# Fitting an antibody Fv to a loop and helix of PRELI domain containing 1b

How do you hold a mostly greasy patch that also has polar backbone groups to satisfy? That is the problem at this site on PRELI domain containing 1b from Percomorphaceae, where a loop carrying valine, tyrosine, glycine and leucine runs into a helix. The binding outcomes below are predictions, as are the structures, and no affinity measurement backs them.

Target sequence: MGRYFHSEVDIKSPWHQVLAAFWQRYPNPYSAHVLTEDVLYREVTPSNHLLSRRLLTKTNRLPGWAERVFPTHMARAVYVLEDSIVDPDRHTLTTKTWNLNHNTLMTVVERCSFEEDHSRPSWTKLRREAWISSAVYGLARPIQEFGLSRFKSNQAKAMRGLEYALSKIQTEAPSNLHGDQGESSEKHKPLPPQTTPTSTQKPKQFV

Starting Fv: VH: EVQLQQSGTVLARPGASVKMSCEASGYTGTIRDFHWVKQRPGQGLEWIGAILPQMGITSYIQKFKGKAKLTAVTSTTSVYMELSSLTNEDSAVYYCTLVVDPNALHYWGQGTLVTVSA VL: EIVLTQSPVTLSVTPGDSVSLSCRASRDIRRYLHWFQQTSHESPRLLIKYASIRDSGIPSRFSGSGSGTDFTLSINSVETEDFGMYFCQQSYDDDLTFGGGTKLEIK

Computed backbone of the complex, before any changes:
């Protein structure tokens, strides 16, 4: 019924740095379409896993037809849940993300795993899977093909966002840094006002 | 009340092309998923294809690829079907339908009669 | 392409009779099966969606059942306005198909 995507990528950074970058990856120059990031809950389980749920609010520069269908900017926003599990003993981070609205047109579910590469402990393996489906009657296949194509074309942007966060951590932190998970969830707070407020702050790209 | 208004009867010669229209009024849903169905005299229903004018995405059953072309104007609720290289087998009533959530061919136009004769 | 086979081709009855119309799919389509009525020279009318759900405004004498490959439309106590053609239609995949139809006619 839907479309499936799978990829594996080597990240030439230790797992703990990748984990820290994951928590700090917003904002970045490649993610202007991500408007807000809120931690809804976080807990450490009896098995010593860190569970987190984040709510992302995304907007995109949409074709003109979408503006007629969704007349307000809030109606055009996409709400995405992200569940994550950190296993610090095995050096794994797994995530699941999915959109909460606009599901008749398209549902995108993504799973990622970031695992320490045992043969190259200074590297991290990233595995990514996605499932793309549409419920539009008689048109599900072409809409899913469109969605898969857009998902693939945005892969480089997602990786550039993570690499940006990695570079910040690698230039600011000493060796063997740990415990940075909590800080990334709060970095979306507004900066102090500028002397000349900008009235043209719009997302720069489609997702 | 949702209504689908189709264009009028067409008389055509073999080898010609015909373009017919369907206009929706009264529909308040966010997704406008239009479908076309053929019915020859005294025969059953054949699905031709669909168009989502909001995205310009179309789909056709194999029999009608190259025969039918669905188009839309994004500023209106009108969709069009063009039939090319007409033969006697194309003589039929052509219905426009609009899908209603949850996903059924609920609204139907009155049909457009196409007659192909030498 | 999913083929829908309707039986019988023609069914002759007297008003007040109860009838069942069959639709068989060439593969498992779960419950993605819909029923339409077409009375003389009018557009098709949706009766039943998703095998068993009556569309808005459809009289309770119409009911649908089945899943997988075998589906039934039942008309309890046929009325004179019910005579005409009945089509099943599947939406399991994008390539929508109709059955060949069953003619319900007065005996």
């Amino acid at each position: 019924m839907g479309r499936y995507f799978h990829s594996e990528v080597d990240i030439k950074s230790p797992w703990h740095q990748v984990l820290a970058a994951f928590w700090q990856r917003y904002p970045n120059p490649y993610s202007a379409h991500v408007l807000t990031e809120d931690v809804l809950y976080r807990e450490v389980t009896p098995s010593n896993h860190l569970l987190s749920r984040r709510l992302l609010t995304k907007t995109n520069r949409l074709p003109g037809w979408a503006e007629r269908v969704f007349p307000t900017h809030m109606a055009r926003a996409v709400y995405v849940l992200e569940d994550s599990i950190v296993d610090p003993d095995r050096h794994t981070l797994t995530t699941k993300t999915w959109n909460l609205n606009h599901n008749t047109l398209m549902t995108v579910v993504e799973r990622c795993s970031f695992e320490e590469d045992h043969s190259r402990p200074s590297w991290t393996k990233l595995r990514r899977e996605a499932w793309i489906s549409s419920a539009v009657y008689g048109l599900a296949r072409p809409i899913q093909e469109f969605g898969l194509s857009r998902f693939k074309s945005n892969q480089a942007k997602a990786m550039r966002g993570l690499e940006y966060a990695l570079s910040k951590i690698q230039t600011e932190a000493p060796s063997n840094l740990h415990g940075d998970q909590g800080e990334s969830s709060e970095k979306h707070k507004p900066l102090p006002p500028q002397t000349t407020p900008t009235s043209t702050q719009k997302p720069k790209q489609f997702v | 009340e949702v209504q689908l208004q189709q264009s009028g009867t067409v008389l055509a010669r073999p080898g010609a092309s015909v373009k017919m229209s369907c206009e929706a009024s009264g529909y308040t849903g966010t997704i406008r998923d239009f479908h076309w169905v053929k019915q020859r005299p005294g025969q059953g229903l054949e699905w031709i294809g669909a168009i989502l004018p909001q995205m310009g995405i179309t789909s056709y059953i194999q029999k009608f690829k190259g025969k039918a072309k669905l188009t839309a104007v994004t500023s209106t609720t009108s969709v069009y079907m063009e039939l090319s290289s007409l033969t006697n087998e194309d003589s039929a009533v052509y219905y426009c339908t609009l899908v209603v959530d949850p996903n059924a061919l609920h609204y139907w136009g009155q049909g457009t009669l196409v007659t192909v004769s030498a | 392409e999913i083929v829908l086979t309707q039986s019988p081709v023609t069914l002759s009855v007297t008003p007040g009779d109860s009838v069942s119309l069959s639709c068989r799919a060439s593969r498992d389509i779960r419950r993605y099966l819909h029923w339409f009525q077409q009375t003389s020279h009018e557009s098709p009318r949706l009766l039943i969606k998703y095998a068993s759900i009556r569309d808005s405004g459809i009289p309770s004498r119409f009911s649908g059942s089945g899943s997988g490959t075998d589906f039934t439309l039942s008309i309890n106590s046929v009325e004179t306005e019910d005579f005409g053609m009945y089509f099943c239609q599947q939406s399991y995949d994008d390539d929508l198909t109709f059955g060949g139809g069953t003619k319900l006619e007065i005996k």

Binder residues are marked HC (heavy chain) or LC (light chain) and numbered sequentially along each chain, without an antibody numbering scheme. Unmarked residues are the target's.

At the start, Y137 sits between the two chains, ringed by HC D33, H35, V99, N103 and L105 and by LC H34, Q89, S91 and L96. LC D94 lies along the stretch from G138 to R141, and LC D95 forms a salt bridge with R141. CDR-H2 covers the hydrophobic L139, P142, I143 and F146.

## CDR-L3 and the heavy-chain loops

Round 1. Engineered into the starting design, HC M55L + HC I57F + LC D94E is predicted to loosen binding greatly. Beforehand, HC M55 rests against W65, L105 and F146, HC I57 against P142 and I143, and LC D94 hydrogen-bonds to the backbone of L139, A140 and R141. The variant has no reliable pose, so its contacts are unknown. Glutamate may carry the carboxylate too far for that backbone, but any of the three mutations could contribute.

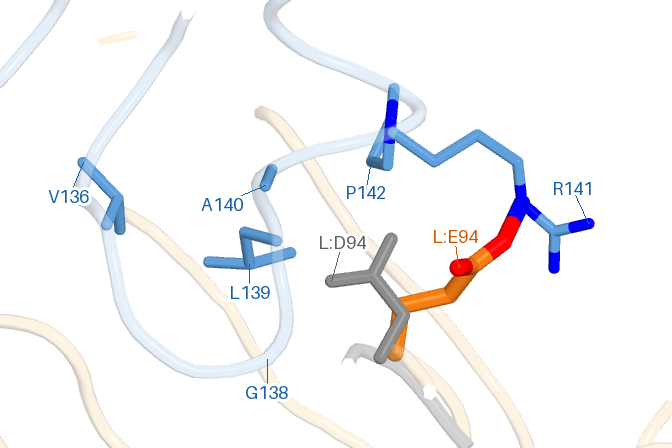
LC D94E beside target G138 to P142, with the old side chain gray, the new one orange and target residues blue. In every panel, a dashed line is a polar contact in that particular model; the text counts only contacts that most of the models share.

Round 2. As a variant of the best design so far, still the starting one, HC D101Q is predicted to bind equally well. The aspartate has no steady partner, whereas glutamine reaches T104 and hydrogen-bonds to the A135 backbone. HC A104 also meets Y137. These added contacts bring no clear benefit, and the mutation is not kept.

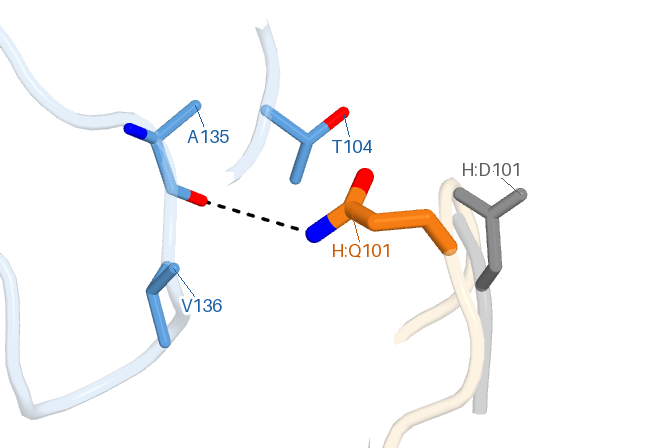
HC D101Q with target T104, A135 and V136.

Round 3. Next is HC T30S + HC L52I + HC V99A + LC D94W, whose predicted binding is far weaker than that of the best design so far. HC T30 has no steady contact to lose, and HC L52 only grazes L105, L139 and I143. However, alanine shrinks the HC V99 side chain beside Y137, and tryptophan removes the LC D94 carboxylate. Both are plausible causes, though no trustworthy pose emerges to separate them.

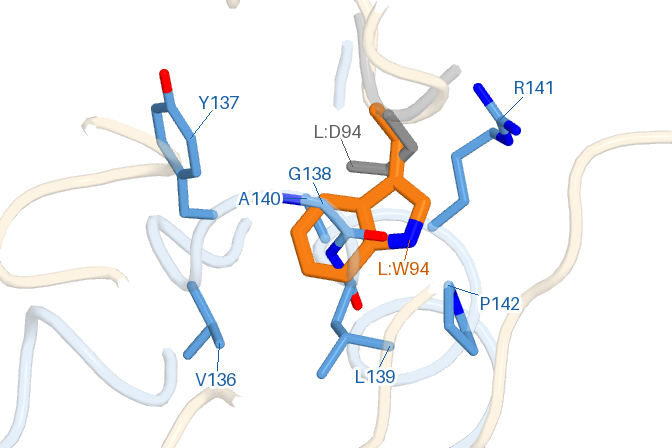
LC D94W, laid onto the earlier design's pose, with target V136 to P142.

Round 4. After LC D94N alone, the binder is predicted to bind more loosely. Again the complex cannot be placed with confidence. Asparagine is nearly the size of aspartate, but trades a charged oxygen for an NH2 group. My inference is that the backbone NH groups at the start of the target helix want a short, negatively charged acceptor, which none of the replacements tried here provides.

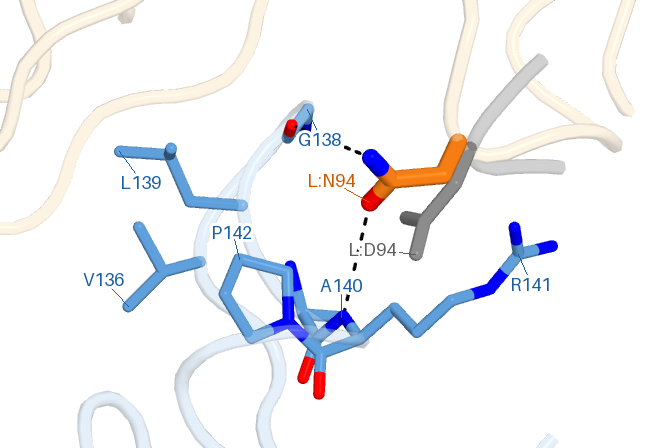
LC D94N near target G138, L139, A140 and R141.

## The heavy-chain side of Y137 and L139

Round 5. Bearing HC I51N + HC T58S + HC V99I, the binder is predicted to bind less strongly. HC 51 and 58 only brush L139 before and after, and HC I99 still contacts Y137. HC Q54 picks up M74, but Y137 loses its contacts with HC D33 and its hydrogen bond to LC Q89. The larger isoleucine may nudge the tyrosine, although it is not tested alone.

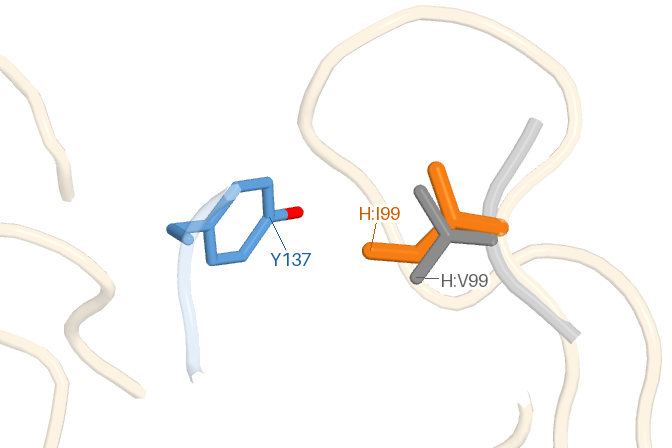
HC V99I with target Y137, the old binder laid onto the new pose.

Round 6. Engineered into the best design so far, HC D33S tightens predicted binding. The aspartate lies against V136 and Y137 and hydrogen-bonds to the Y137 backbone, while serine only skims those residues and L139. HC S59 gains a hydrogen bond to the G138 backbone, and LC H34 loses its bond to Y137. Burying a carboxylate beside hydrophobic residues probably costs more than its hydrogen bond repays. HC D33S is carried forward.

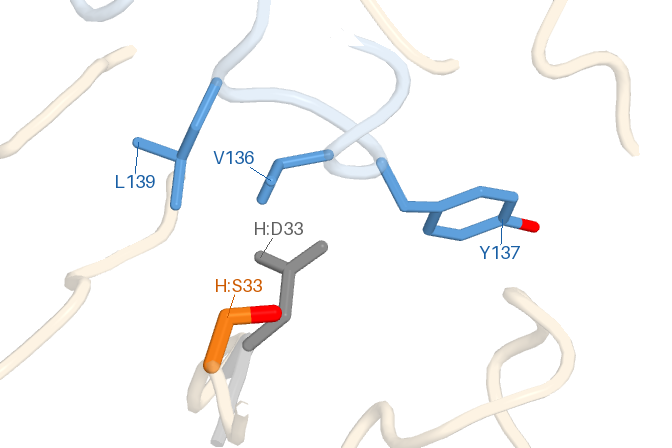
HC D33S with target V136, Y137 and L139.

Round 7. As a variant of this new best design, HC S33Y + HC A50G + HC T58E is a weaker binder by prediction. The tyrosine leans on V136, glycine gives up most of the contact HC A50 has with L139, and HC 58 stays peripheral. HC L105 and LC D94 gain hydrogen bonds, but HC S59 and LC Q89 lose theirs, and HC H35 no longer presses against Y137. Crowding at HC 33 or a gap at HC 50 could each explain the loss.

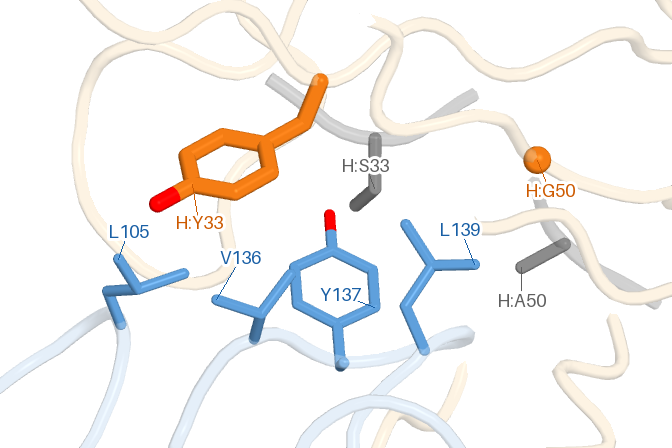
HC S33Y + HC A50G with target L105, V136, Y137 and L139.

## The rim and the floor of the binding site

Round 8. For HC T30D + HC Q54S + LC Y92L, computed binding is on par with that of the best design so far. HC 30 and LC 92 have no steady contact in either form. HC 54 goes from none to a faint touch on P63 and A66, and LC H34 regains its bond to Y137. These rim positions seem tolerant, and the set is not kept.

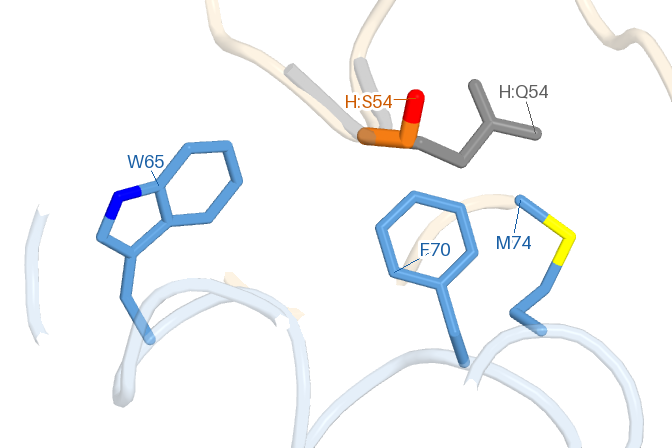
HC Q54S with target W65, F70 and M74, the old binder laid onto the new pose.

Round 9. After HC H35Y + HC L52V + LC D94L + LC L96T, the binder is expected to bind much more loosely. All four original residues touch the target: HC H35 and LC L96 line the Y137 pocket, HC L52 meets I143, and LC D94 holds the backbone. No dependable pose is found. Losing the aspartate is a likely contributor given round 4, but the other mutations may add to the damage.

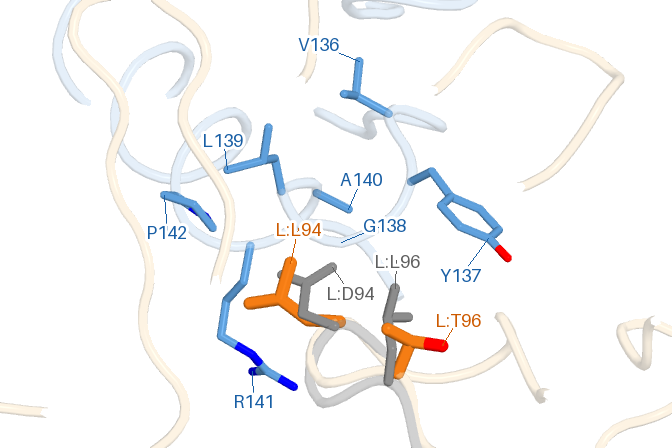
LC D94L + LC L96T, laid onto the earlier design's pose, with target V136 to P142.

Round 10. Bearing HC I31V + HC M55L + HC D101Q + LC I53T, the binder is expected to bind more strongly. HC V31 keeps the contact with L105, and HC L55 adds V69 to its hydrophobic partners L105 and F146. HC 101 goes from grazing T104 to meeting V136 and hydrogen-bonding to the A135 backbone. HC A104 replaces HC N103 against Y137, while LC 53 stays out of contact.

All four are carried forward. None can claim the credit, particularly as HC D101Q was neutral alone on the starting design. The result also suggests that HC M55L was not the main problem in round 1.

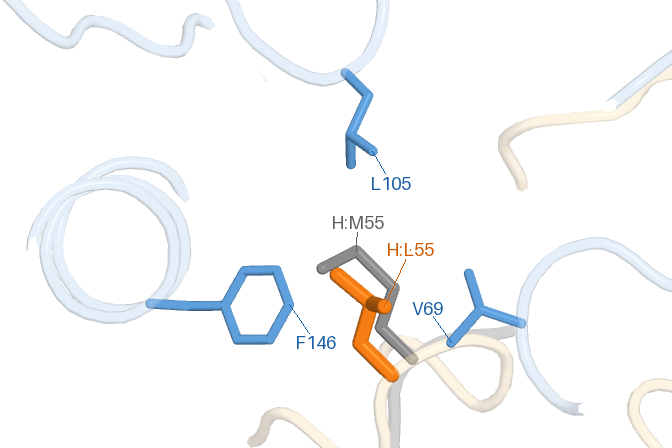
HC M55L with target V69, L105 and F146.

## CDR-H3 and the walls around Y137

Round 11. Engineered into the best design so far, HC A104I sharply loosens predicted binding. Alanine sits against Y137, but isoleucine makes no steady target contact. HC N103 returns to the tyrosine, while LC H34 loses its packing there and HC Q101 leaves V136. The branched side chain probably does not fit and rearranges the loop.

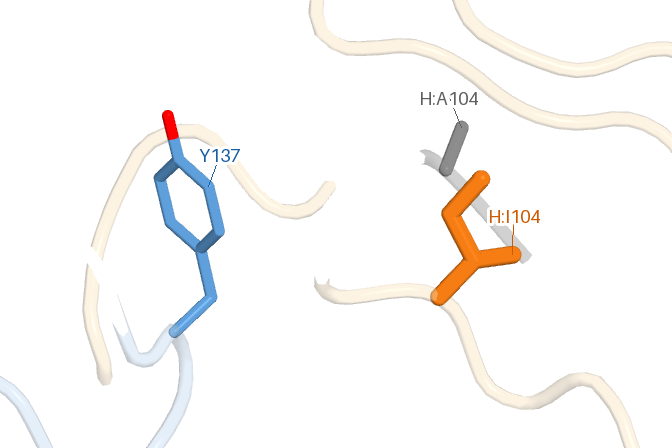
HC A104I with target Y137.

Round 12. As a variant of the best design so far, HC T28I + HC Q54S + LC S91V is a stronger binder in the prediction. HC 28 stays clear of the target, and HC 54 shifts its light touch from V69 to F70. LC V91 contacts Y137 as the serine did, now with a nonpolar surface that may suit the ring better.

Elsewhere, HC W47 meets G138, LC D94 adds a bond to the G138 backbone, and HC Q101 moves from V136 to Y137. HC L55 lets go of L105, and HC A104 of Y137. The valine is an appealing explanation but is not isolated, and all three mutations are kept.

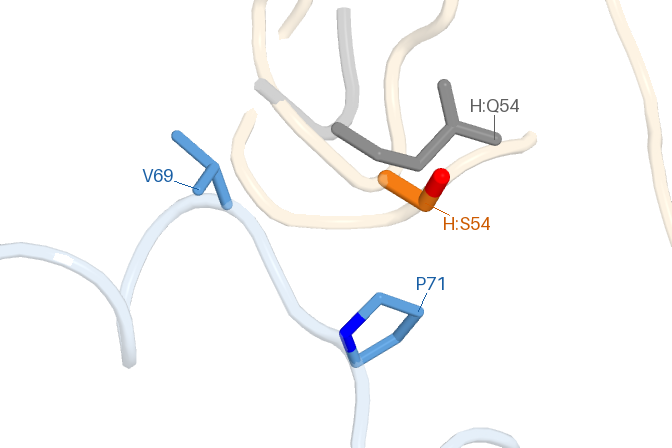
HC Q54S with target V69 and P71.

Round 13. With HC A50D + HC S59D + HC H106W + LC V91Y, modelled binding is far weaker than that of the best design so far. HC D50 puts a charge against G138 and L139, and HC D59 lacks the serine's bond to the G138 backbone. HC W106 loses the histidine's hydrogen bond to Y137, while LC Y91 still contacts the ring. LC H34 also loses its bond to Y137, and LC D94 its bond to G138. Buried charge and added bulk are both reasonable suspects.

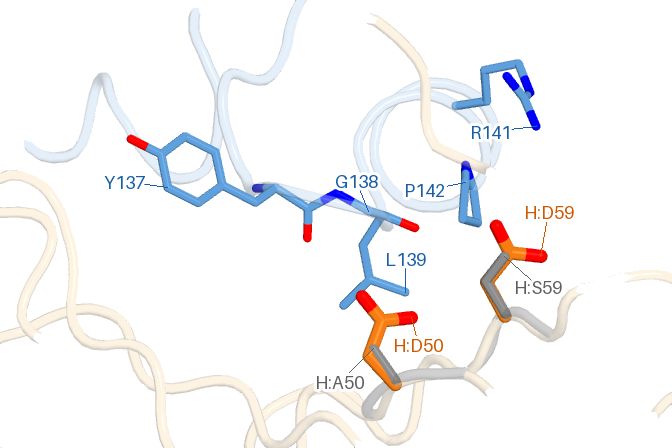
HC S59D + HC A50D with target Y137, G138, L139, R141 and P142, the old binder laid onto the new pose.

Round 14. After HC P102R, the binder is predicted to hold the target more loosely. Proline only grazes T104, and arginine adds just a glancing touch on Y137. The neighbouring HC Q101 loses its packing on Y137 and its bonds to the A135 and Y137 backbone. New contacts from HC L55 to L105 and LC Y50 to Y137 do not compensate. Proline's rigidity probably holds the glutamine in position.

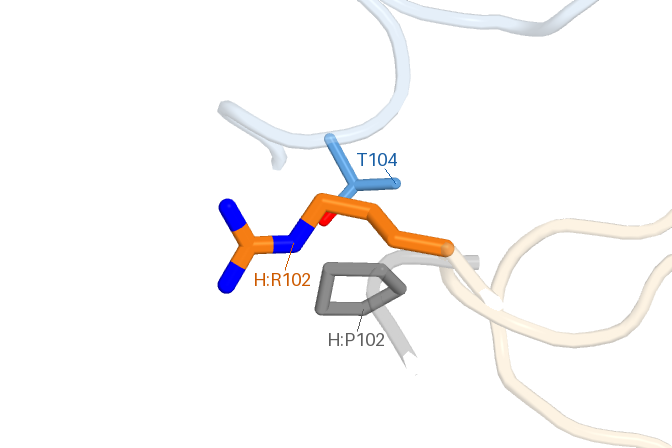
HC P102R with target T104, the old binder laid onto the new pose.

Round 15. Bearing HC V31I + HC S54E + HC Q101E + HC H106D, the binder is predicted to bind less strongly. HC I31 keeps L105 but loses T104, and HC E54 lies against the hydrophobic L62 and F70. HC E101 retains only T104, consistent with glutamate lacking the amide NH2 that can donate to backbone carbonyls. HC D106 loses the bond to Y137. The added acids seem poorly matched to this surface, though their separate effects are unknown.

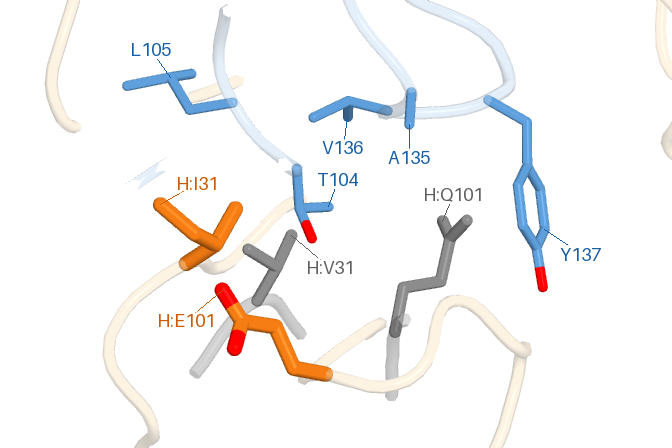
HC Q101E + HC V31I with target T104, L105, A135, V136 and Y137.

## The whole interface

The best design overall comes from round 12. It carries HC T28I + I31V + D33S + Q54S + M55L + D101Q and LC I53T + S91V. It is predicted to bind far better than the start, with a confidently modelled interface.

Final Fv: VH: EVQLQQSGTVLARPGASVKMSCEASGYIGTVRSFHWVKQRPGQGLEWIGAILPSLGITSYIQKFKGKAKLTAVTSTTSVYMELSSLTNEDSAVYYCTLVVQPNALHYWGQGTLVTVSA VL: EIVLTQSPVTLSVTPGDSVSLSCRASRDIRRYLHWFQQTSHESPRLLIKYASTRDSGIPSRFSGSGSGTDFTLSINSVETEDFGMYFCQQVYDDDLTFGGGTKLEIK

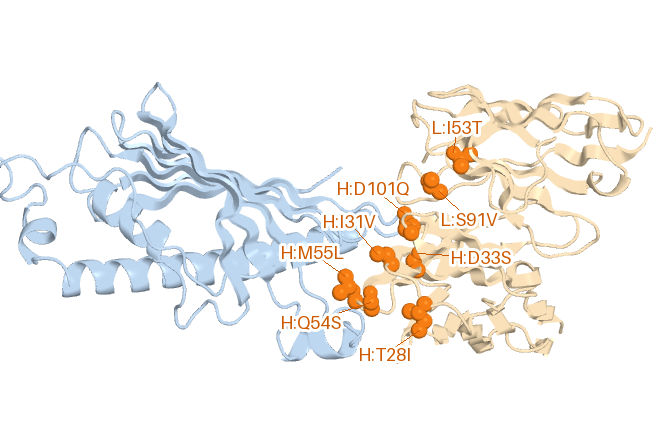
The final complex, with the target pale blue, the binder pale orange and side chains that differ from the start shown as orange spheres.

The predictions favor a snug pocket for Y137, lined by HC H35, HC V99, LC V91 and LC L96, with hydrogen bonds from HC H106 and LC H34. They favor aspartate at LC 94 for the backbone from G138 to R141, where even asparagine falls short. HC S59 and HC Q101 supply neutral partners for the loop backbone, with HC P102 apparently supporting the glutamine.

The hydrophobic surface is matched by aliphatic side chains: HC V31 at L105, HC A50 at L139, and HC L52, L55 and I57 across P142, I143 and F146.

On the single-mutation evidence, the predictions favor a small neutral residue at HC 33, no added bulk at HC 104, and leaving LC D94 and HC P102 alone. The combined rounds argue, less firmly, against new acids beside the hydrophobic residues and large aromatics around Y137.